The target is a DUF3221 domain-containing protein from Chryseomicrobium aureum.

Target sequence: MKMQWLYILVVIFFLAGCQQSTQGNDEMDYLTYEGTIAAVEDGRFLVVNGASEDDIETLEPLEIVLKHNKGVWFTYEALDELSTGMTVRVMHEGSEDSLPGYGEAVEVEVLQDVD

Starting nanobody, numbered sequentially along the chain: QVQLQESGGGLVQAGGSLRLSCAASAAIFSSYVVGWYRQAPGKERAAAAAALSPNRNWAADSVKGRFTISRDNAKNTVYLQMNSLKPEDTAVYYCAALRKYPPGEFYWGQGTQVTVSS

Folding the sequences together gives this model.
């Protein structure tokens, strides 16, 4: 579930007329998740916030999730551009409340390539 | 759908031992990783130990050598043997089952309190 920048519009409401007054769910915004790619499988990749290069080299993907108590599997089509060890920012519309989470990546920005 | 039921928690003095049990409502080990999480007062829930595969277990550094996870496939049950307990092991302990493939299914138990007095 994504949120718009409704707080700015509420502040303006009393001075210049309302741009947006109701805080009901407006346009869908994308969420972001940042972390290190811990695994790439067919159709998906795992991102764990806080995972180190040593973690990637010495631990299985699920062990990394357990160690950090974090991680999300994302489905994505452009997996050829992704590899383990990259630091990424994933844009998505939400993930399941599980460990690891599970969601769909809308867009992936590579912040640091470590190959 | 899988339901998990924990048992075996209680009050114990530092240095003592407890054995937690987690009974699953269905056969789980071929498809799930089963483990124990704990939540100490004021802290996030974190993994303590997990049965990753028949020959591979994982334990957090804070409990390595003291906690041993094991399983009984015939009873669909996972055990956590906790030895040399310390006051910092005081927490609610949760059994969890995480689907290996495809990921996404995750089941929690209700939790069992372990209290370690000094």
């Amino acid at each position: 579930m994504k949120m718009q920048w409704l707080y700015i519009l509420v502040v303006i409401f009393f001075l210049a007329g309302c741009q947006q007054s109701t805080q009901g769910n407006d346009e869908m915004d994308y969420l972001t998740y940042e972390g290190t790619i811990a695994a790439v499988e067919d159709g998906r990749f795992l991102v764990v916030n806080g995972a180190s290069e040593d973690d990637i080299e010495t631990l299985e993907p699920l062990e990394i999730v357990l160690k950090h108590n974090k991680g999300v599997w994302f489905t994505y089509e452009a997996l050829d551009e992704l590899s383990t060890g990259m630091t990424v920012r994933v844009m998505h519309e939400g993930s399941e409340d599980s460990l690891p989470g599970y969601g769909e990546a809308v867009e992936v920005e590579v912040l640091q390539d470590v190959d | 759908q899988v339901q998990l039921q924990e048992s075996g928690g209680g009050l114990v003095q530092a240095g003592g031992s407890l054995r937690l049990s987690c009974a699953a409502s269905a056969a789980i080990f071929s498809s799930y990783v089963v483990g124990w999480y704990r939540q100490a007062p004021g802290k996030e829930r974190a993994a303590a130990a997990a049965a990753l595969s028949p020959n591979r277990n994982w334990a957090a550094d804070s409990v390595k050598g003291r906690f041993t996870i094991s399983r009984d496939n015939a009873k669909n049950t996972v055990y956590l043997q906790m030895n040399s307990l310390k006051p910092e092991d005081t927490a609610v302990y949760y059994c969890a089952a995480l689907r290996k493939y495809p990921p996404g299914e995750f089941y929690w138990g209700q939790g069992t309190q372990v209290t370690v007095s000094s």

All structures here are computed, so every effect on binding is a prediction, not a measurement.

The binder with N57K is predicted to match the starting design, our baseline. Asn57, in CDR2, has no steady contact with the target, which may explain the tolerance, although the lysine variant cannot be placed with confidence. The change is not kept.

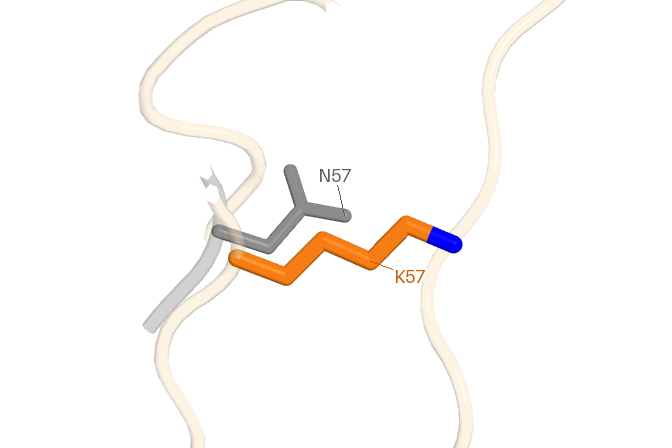
N57K, with no target residue near enough to draw; close-ups show old side chains in gray, new ones in orange and target residues in blue. Only one of the repeated predictions is pictured each time, with dashes for its possible hydrogen bonds; only those that persist from model to model count as bonds in the text.

With L98I, the binder is expected to grip the target about as well as before. Leu98, in CDR3, only grazes target Leu62, Leu99 and Pro100, and isoleucine grazes the latter two. Binder Arg56 also stops packing on target Glu60. Rearranging such a lightly engaged side chain seems to matter little, and leucine stays.

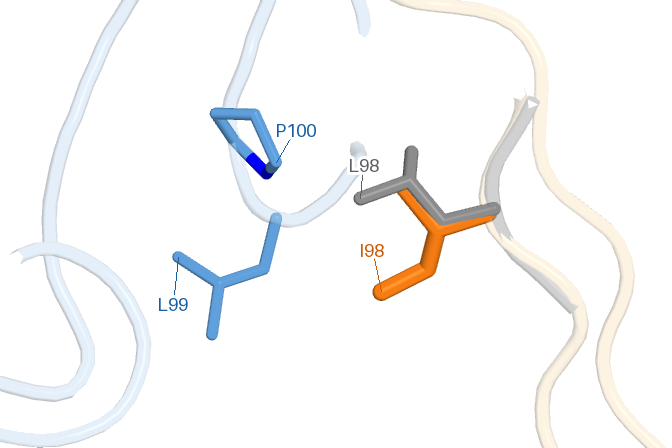
L98I near target Leu99 and Pro100, with the old binder laid onto the new pose.

Predicted affinity for G104Y is compromised. Gly104, in CDR3, brushes target Glu96, Ser98 and Tyr102, while the variant has no reliable pose. A large aromatic side chain may crowd this spot or disturb the loop, and the change is dropped.

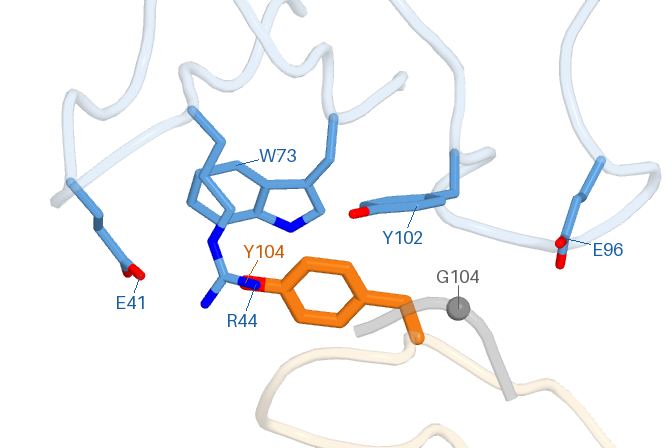
G104Y laid onto the earlier pose, with target Glu41, Arg44, Trp73, Glu96 and Tyr102.

The modeled interface with K100T is likely as good as the baseline's. Lys100, in CDR3, makes no lasting contact, and threonine only skims target Leu62 and Trp73. Meanwhile, framework Tyr37 loses its packing on target Leu99. The baseline stands.

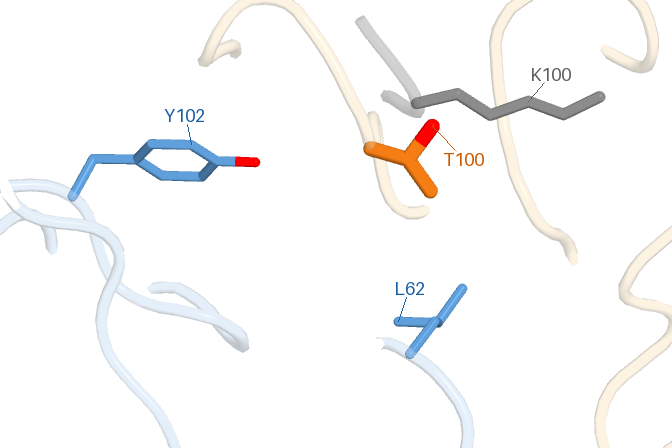
K100T with target Leu62 and Tyr102.

As a result of R56Q, predicted affinity is lost. Arg56, in CDR2, packs on target Glu60 and forms salt bridges with both Glu60 and Glu63. The variant's pose is uncertain, but neutral glutamine cannot supply the positive charge that suits this acidic pair, a plausible cause of the loss. Arginine stays.

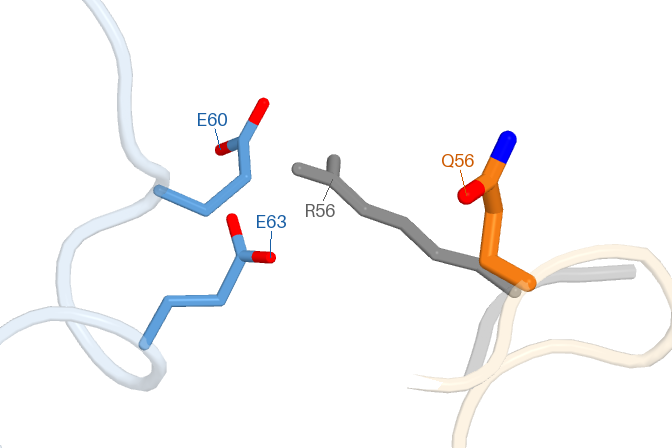
R56Q laid onto the earlier pose, with target Glu60 and Glu63.

The binder with W58M is predicted to underperform the baseline. Trp58, in CDR2, lies against Glu63, Leu66 and Lys67 of a target helix. No dependable pose emerges with methionine, whose slim, flexible chain probably covers this surface less well than a flat ring. Tryptophan is retained.

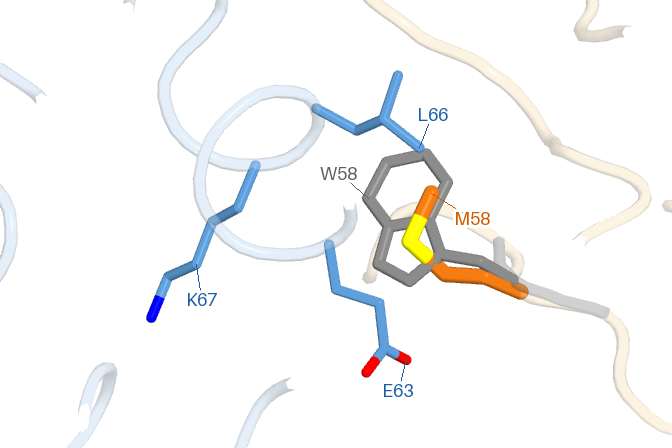
W58M laid onto the earlier pose, with target Glu63, Leu66 and Lys67.

With P103Y, the computed grip is about the same. Pro103, in CDR3, packs on target Arg44, Trp73 and Tyr102, all on strands. The variant cannot be positioned confidently, so contacts do not explain why such a different residue is tolerated. Proline remains.

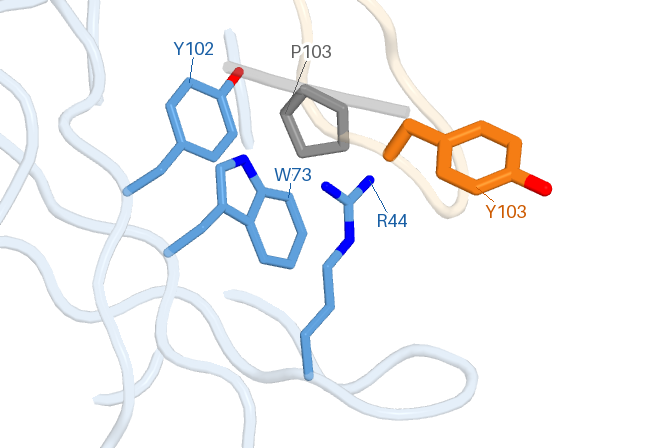
P103Y with target Arg44, Trp73 and Tyr102.

Predicted affinity for Y101Q is essentially unaltered. In CDR3, Tyr101 packs on target Arg44, whereas glutamine hydrogen-bonds to target Glu41 in a shifted pose. Binder Pro103 gains packing on Glu41 and a backbone hydrogen bond to Arg44, while binder Arg56 and Trp58 lose packing on target Glu60 and Glu63, respectively. Gains and losses may cancel, and the change is set aside.

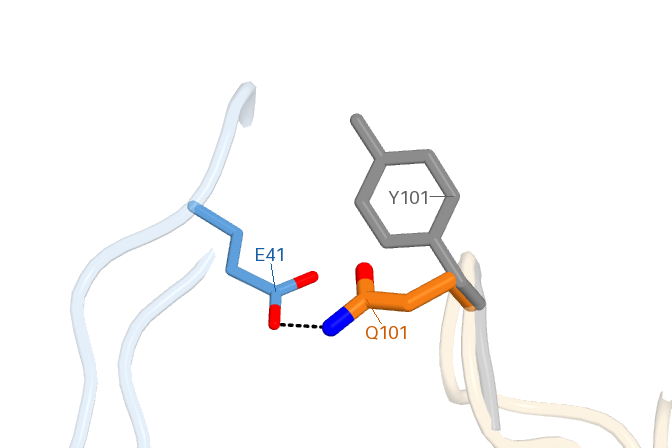
Y101Q with target Glu41, the old binder laid onto the new pose.

The modeled interface with L52M and F106Q together is likely far better than the baseline's. In CDR2, Leu52 packs on target Glu63, and the longer, unbranched methionine reaches Leu62 as well. In CDR3, Phe106 packs on target Ser98 and Leu99, which glutamine touches only lightly. Binder Arg56 gains packing on Glu63, and binder Tyr37 loses it on Leu99. Fuller coverage of the helix could contribute, but neither change can be credited alone. Both enter the new baseline.

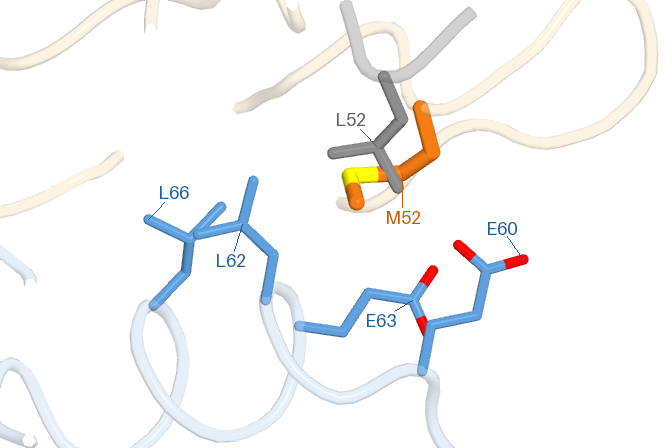
L52M, one of the paired changes, with target Glu60, Leu62, Glu63 and Leu66.

As a result of L98Y and P103V, both in CDR3, a great deal of predicted affinity is lost. Tyr98 packs on target Leu62, Leu99 and Pro100, which leucine only grazed. Val103 keeps proline's packing on target Arg44 and Trp73 but loses Tyr102. Added contact thus need not mean a better design. The bulkier ring or the loss of proline's rigidity might distort the loop, but their effects cannot be separated, and both changes are discarded.

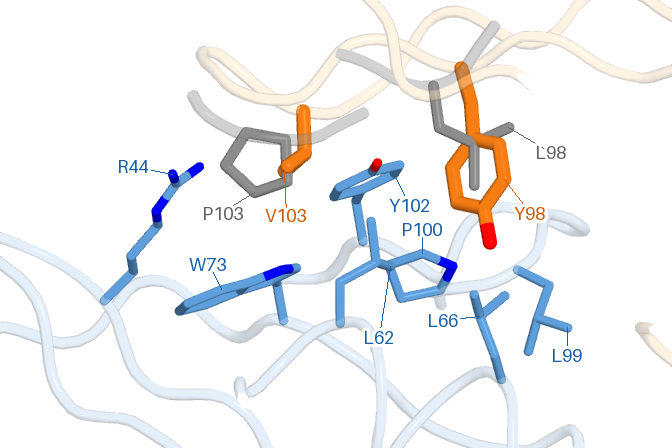
L98Y and P103V with target Arg44, Leu62, Leu66, Trp73, Leu99, Pro100 and Tyr102.

The binder with P102Y is predicted to outbind the baseline. At this CDR3 position, proline and tyrosine alike make only glancing contact with target Arg44, so the contacts do not account for the gain. The change is carried forward.

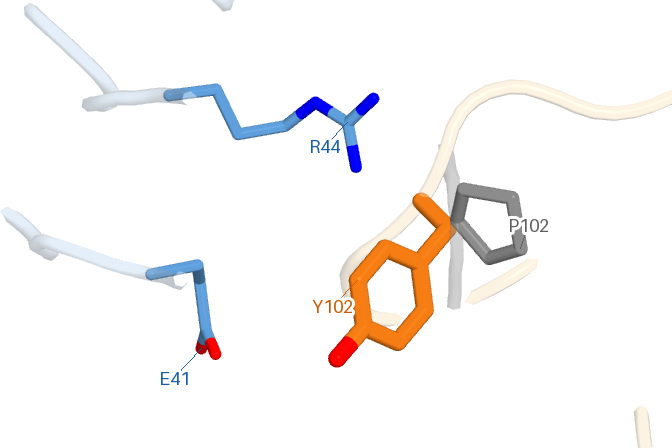
P102Y with target Glu41 and Arg44.

With G104P, the binder is expected to grip the target better. Gly104 has no steady contact in the current baseline, whereas proline packs on target Trp73, Pro100 and Tyr102. The binder's own Tyr102 now packs on target Arg44, Trp73 and Tyr102, while binder Pro103 loses contact with that target tyrosine. Proline's compact ring may fill space and stiffen CDR3 without the bulk that G104Y brought. This variant becomes the baseline.

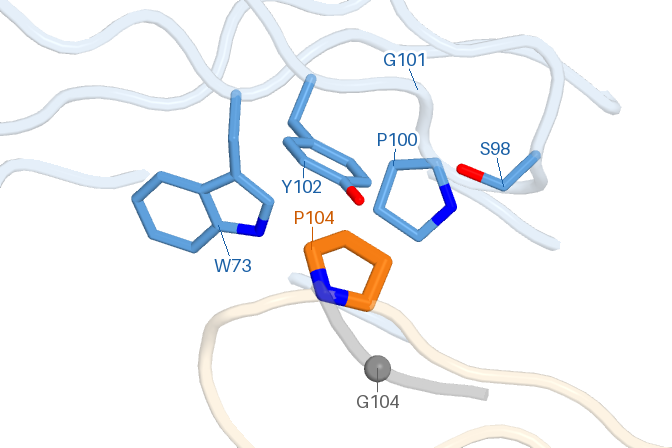
G104P with target Trp73, Ser98, Pro100, Gly101 and Tyr102, the old binder laid onto the new pose.

Predicted affinity for N57K, now made on this baseline, is unaltered. Asparagine and lysine both just brush target Glu63, and the added charge forms no salt bridge. A nearby acid is evidently not enough to make a positive charge useful. Asparagine stays.

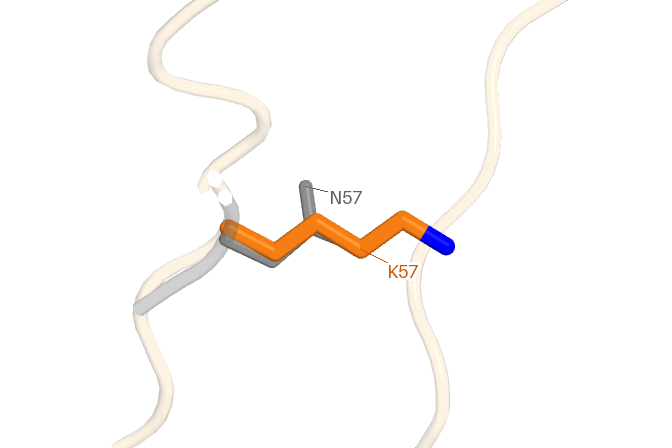
N57K, with no target residue close enough to be drawn.

The modeled interface with W58F is likely equal to the baseline's. Phenylalanine gives up tryptophan's packing on target Glu63 but keeps Leu66 and Lys67. Taken with the earlier methionine variant, this suggests that an aromatic face against those two residues matters more than its full size. The baseline keeps tryptophan.

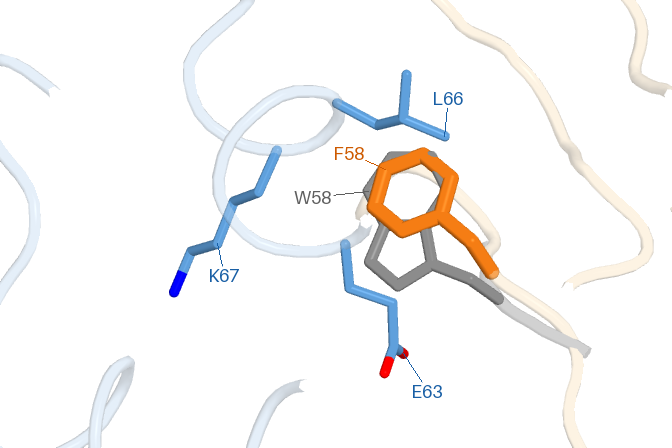
W58F with target Glu63, Leu66 and Lys67.

As a result of M52I, predicted affinity falls. Isoleucine packs on target Glu63 but misses Leu62, as the original leucine did. Both branched residues seem to lack methionine's reach toward this hydrophobic side chain, and methionine is retained.

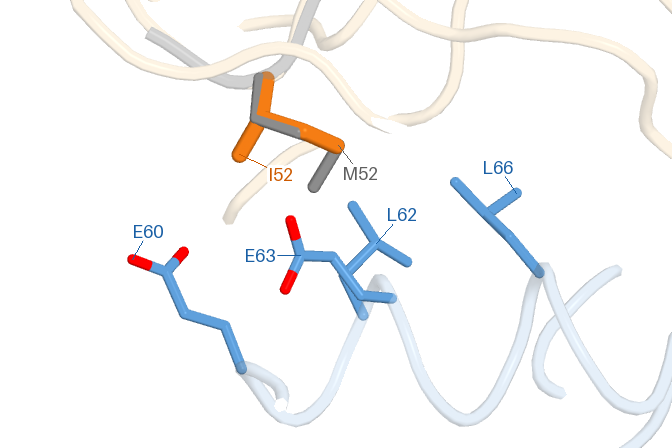
M52I with target Glu60, Leu62, Glu63 and Leu66.

The binder with R56Q is predicted to underperform the current baseline. Here Arg56 packs on and forms salt bridges with target Glu60 and Glu63, and hydrogen-bonds to the backbone of target Thr58. Glutamine offers only a hydrogen bond to Glu63, and new packing of binder Met52 on target Leu66 does not compensate. The repeated loss points to arginine's charge and reach, and it stays.

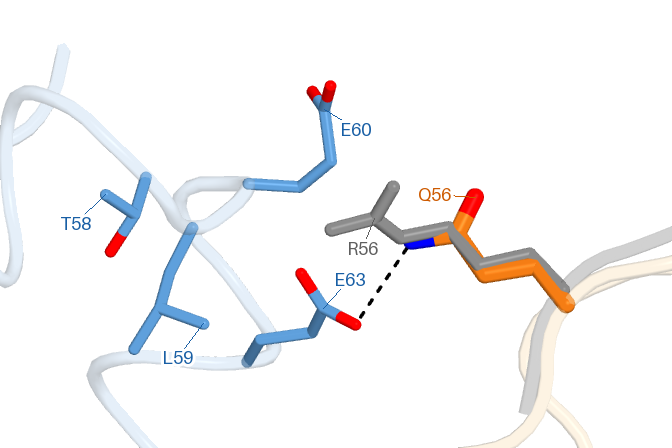
R56Q with target Thr58, Leu59, Glu60 and Glu63.

With Y102K, the computed grip is far worse. Binder Tyr102 packs on target Arg44, Trp73 and Tyr102, while lysine turns to target Asp42, making packing contact, a salt bridge and a hydrogen bond to its backbone. Elsewhere, framework Glu44 loses its hydrogen bond to target Asn69, and binder Arg56 loses its bond to Thr58 and its packing on Glu60. The new charge pair apparently cannot replace a ring seated among aromatic and arginine side chains. The change is dropped.

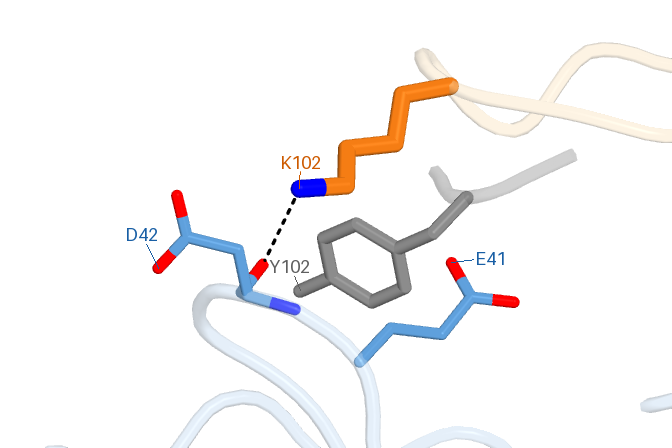
Y102K with target Glu41 and Asp42, the old binder laid onto the new pose.

The best design overall carries L52M, P102Y, G104P and F106Q. It has a confidently modeled interface and is predicted to bind far better than the starting nanobody.

Final sequence: QVQLQESGGGLVQAGGSLRLSCAASAAIFSSYVVGWYRQAPGKERAAAAAAMSPNRNWAADSVKGRFTISRDNAKNTVYLQMNSLKPEDTAVYYCAALRKYYPPEQYWGQGTQVTVSS

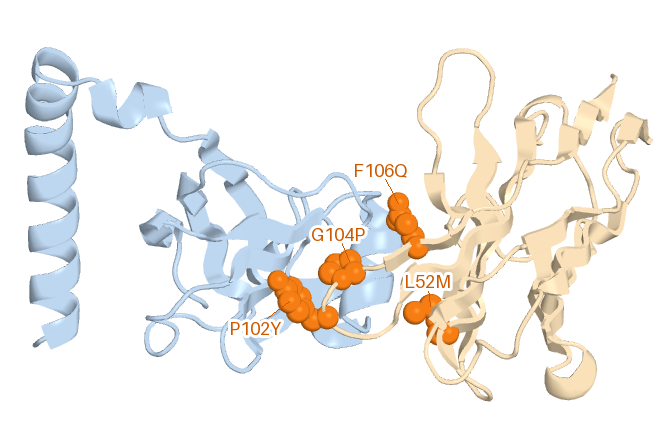
The final complex, with the target in pale blue, the binder in pale orange and the side chains that differ from the start as orange spheres.

The predictions favor a binder that covers two areas of this target. On the helical area, CDR2 needs a positively charged arginine at 56 for target Glu60 and Glu63, methionine at 52 to reach target Leu62, and an aromatic ring at 58, tryptophan or phenylalanine, against target Leu66 and Lys67. Binder Val33 adds packing on Leu62, and framework Tyr37 and Ala47 on Leu66. Framework Glu44 and the backbone of Arg45 hydrogen-bond to target Asn69.

On the strands and adjoining loop, the predictions favor rings in CDR3: tyrosine at 102 against target Arg44, Trp73 and Tyr102, and proline at 104 against target Trp73, Pro100 and Tyr102. Binder Gln106 packs on target Ser98 and hydrogen-bonds to the backbone of Leu99, though its separate value is untested. The changes tried singly at binder positions 57, 98, 100, 101 and 103 make little predicted difference. The choices to avoid, by these predictions, are glutamine at 56, isoleucine at 52, methionine at 58, lysine at 102, tyrosine at 104, and the pairing of tyrosine at 98 with valine at 103.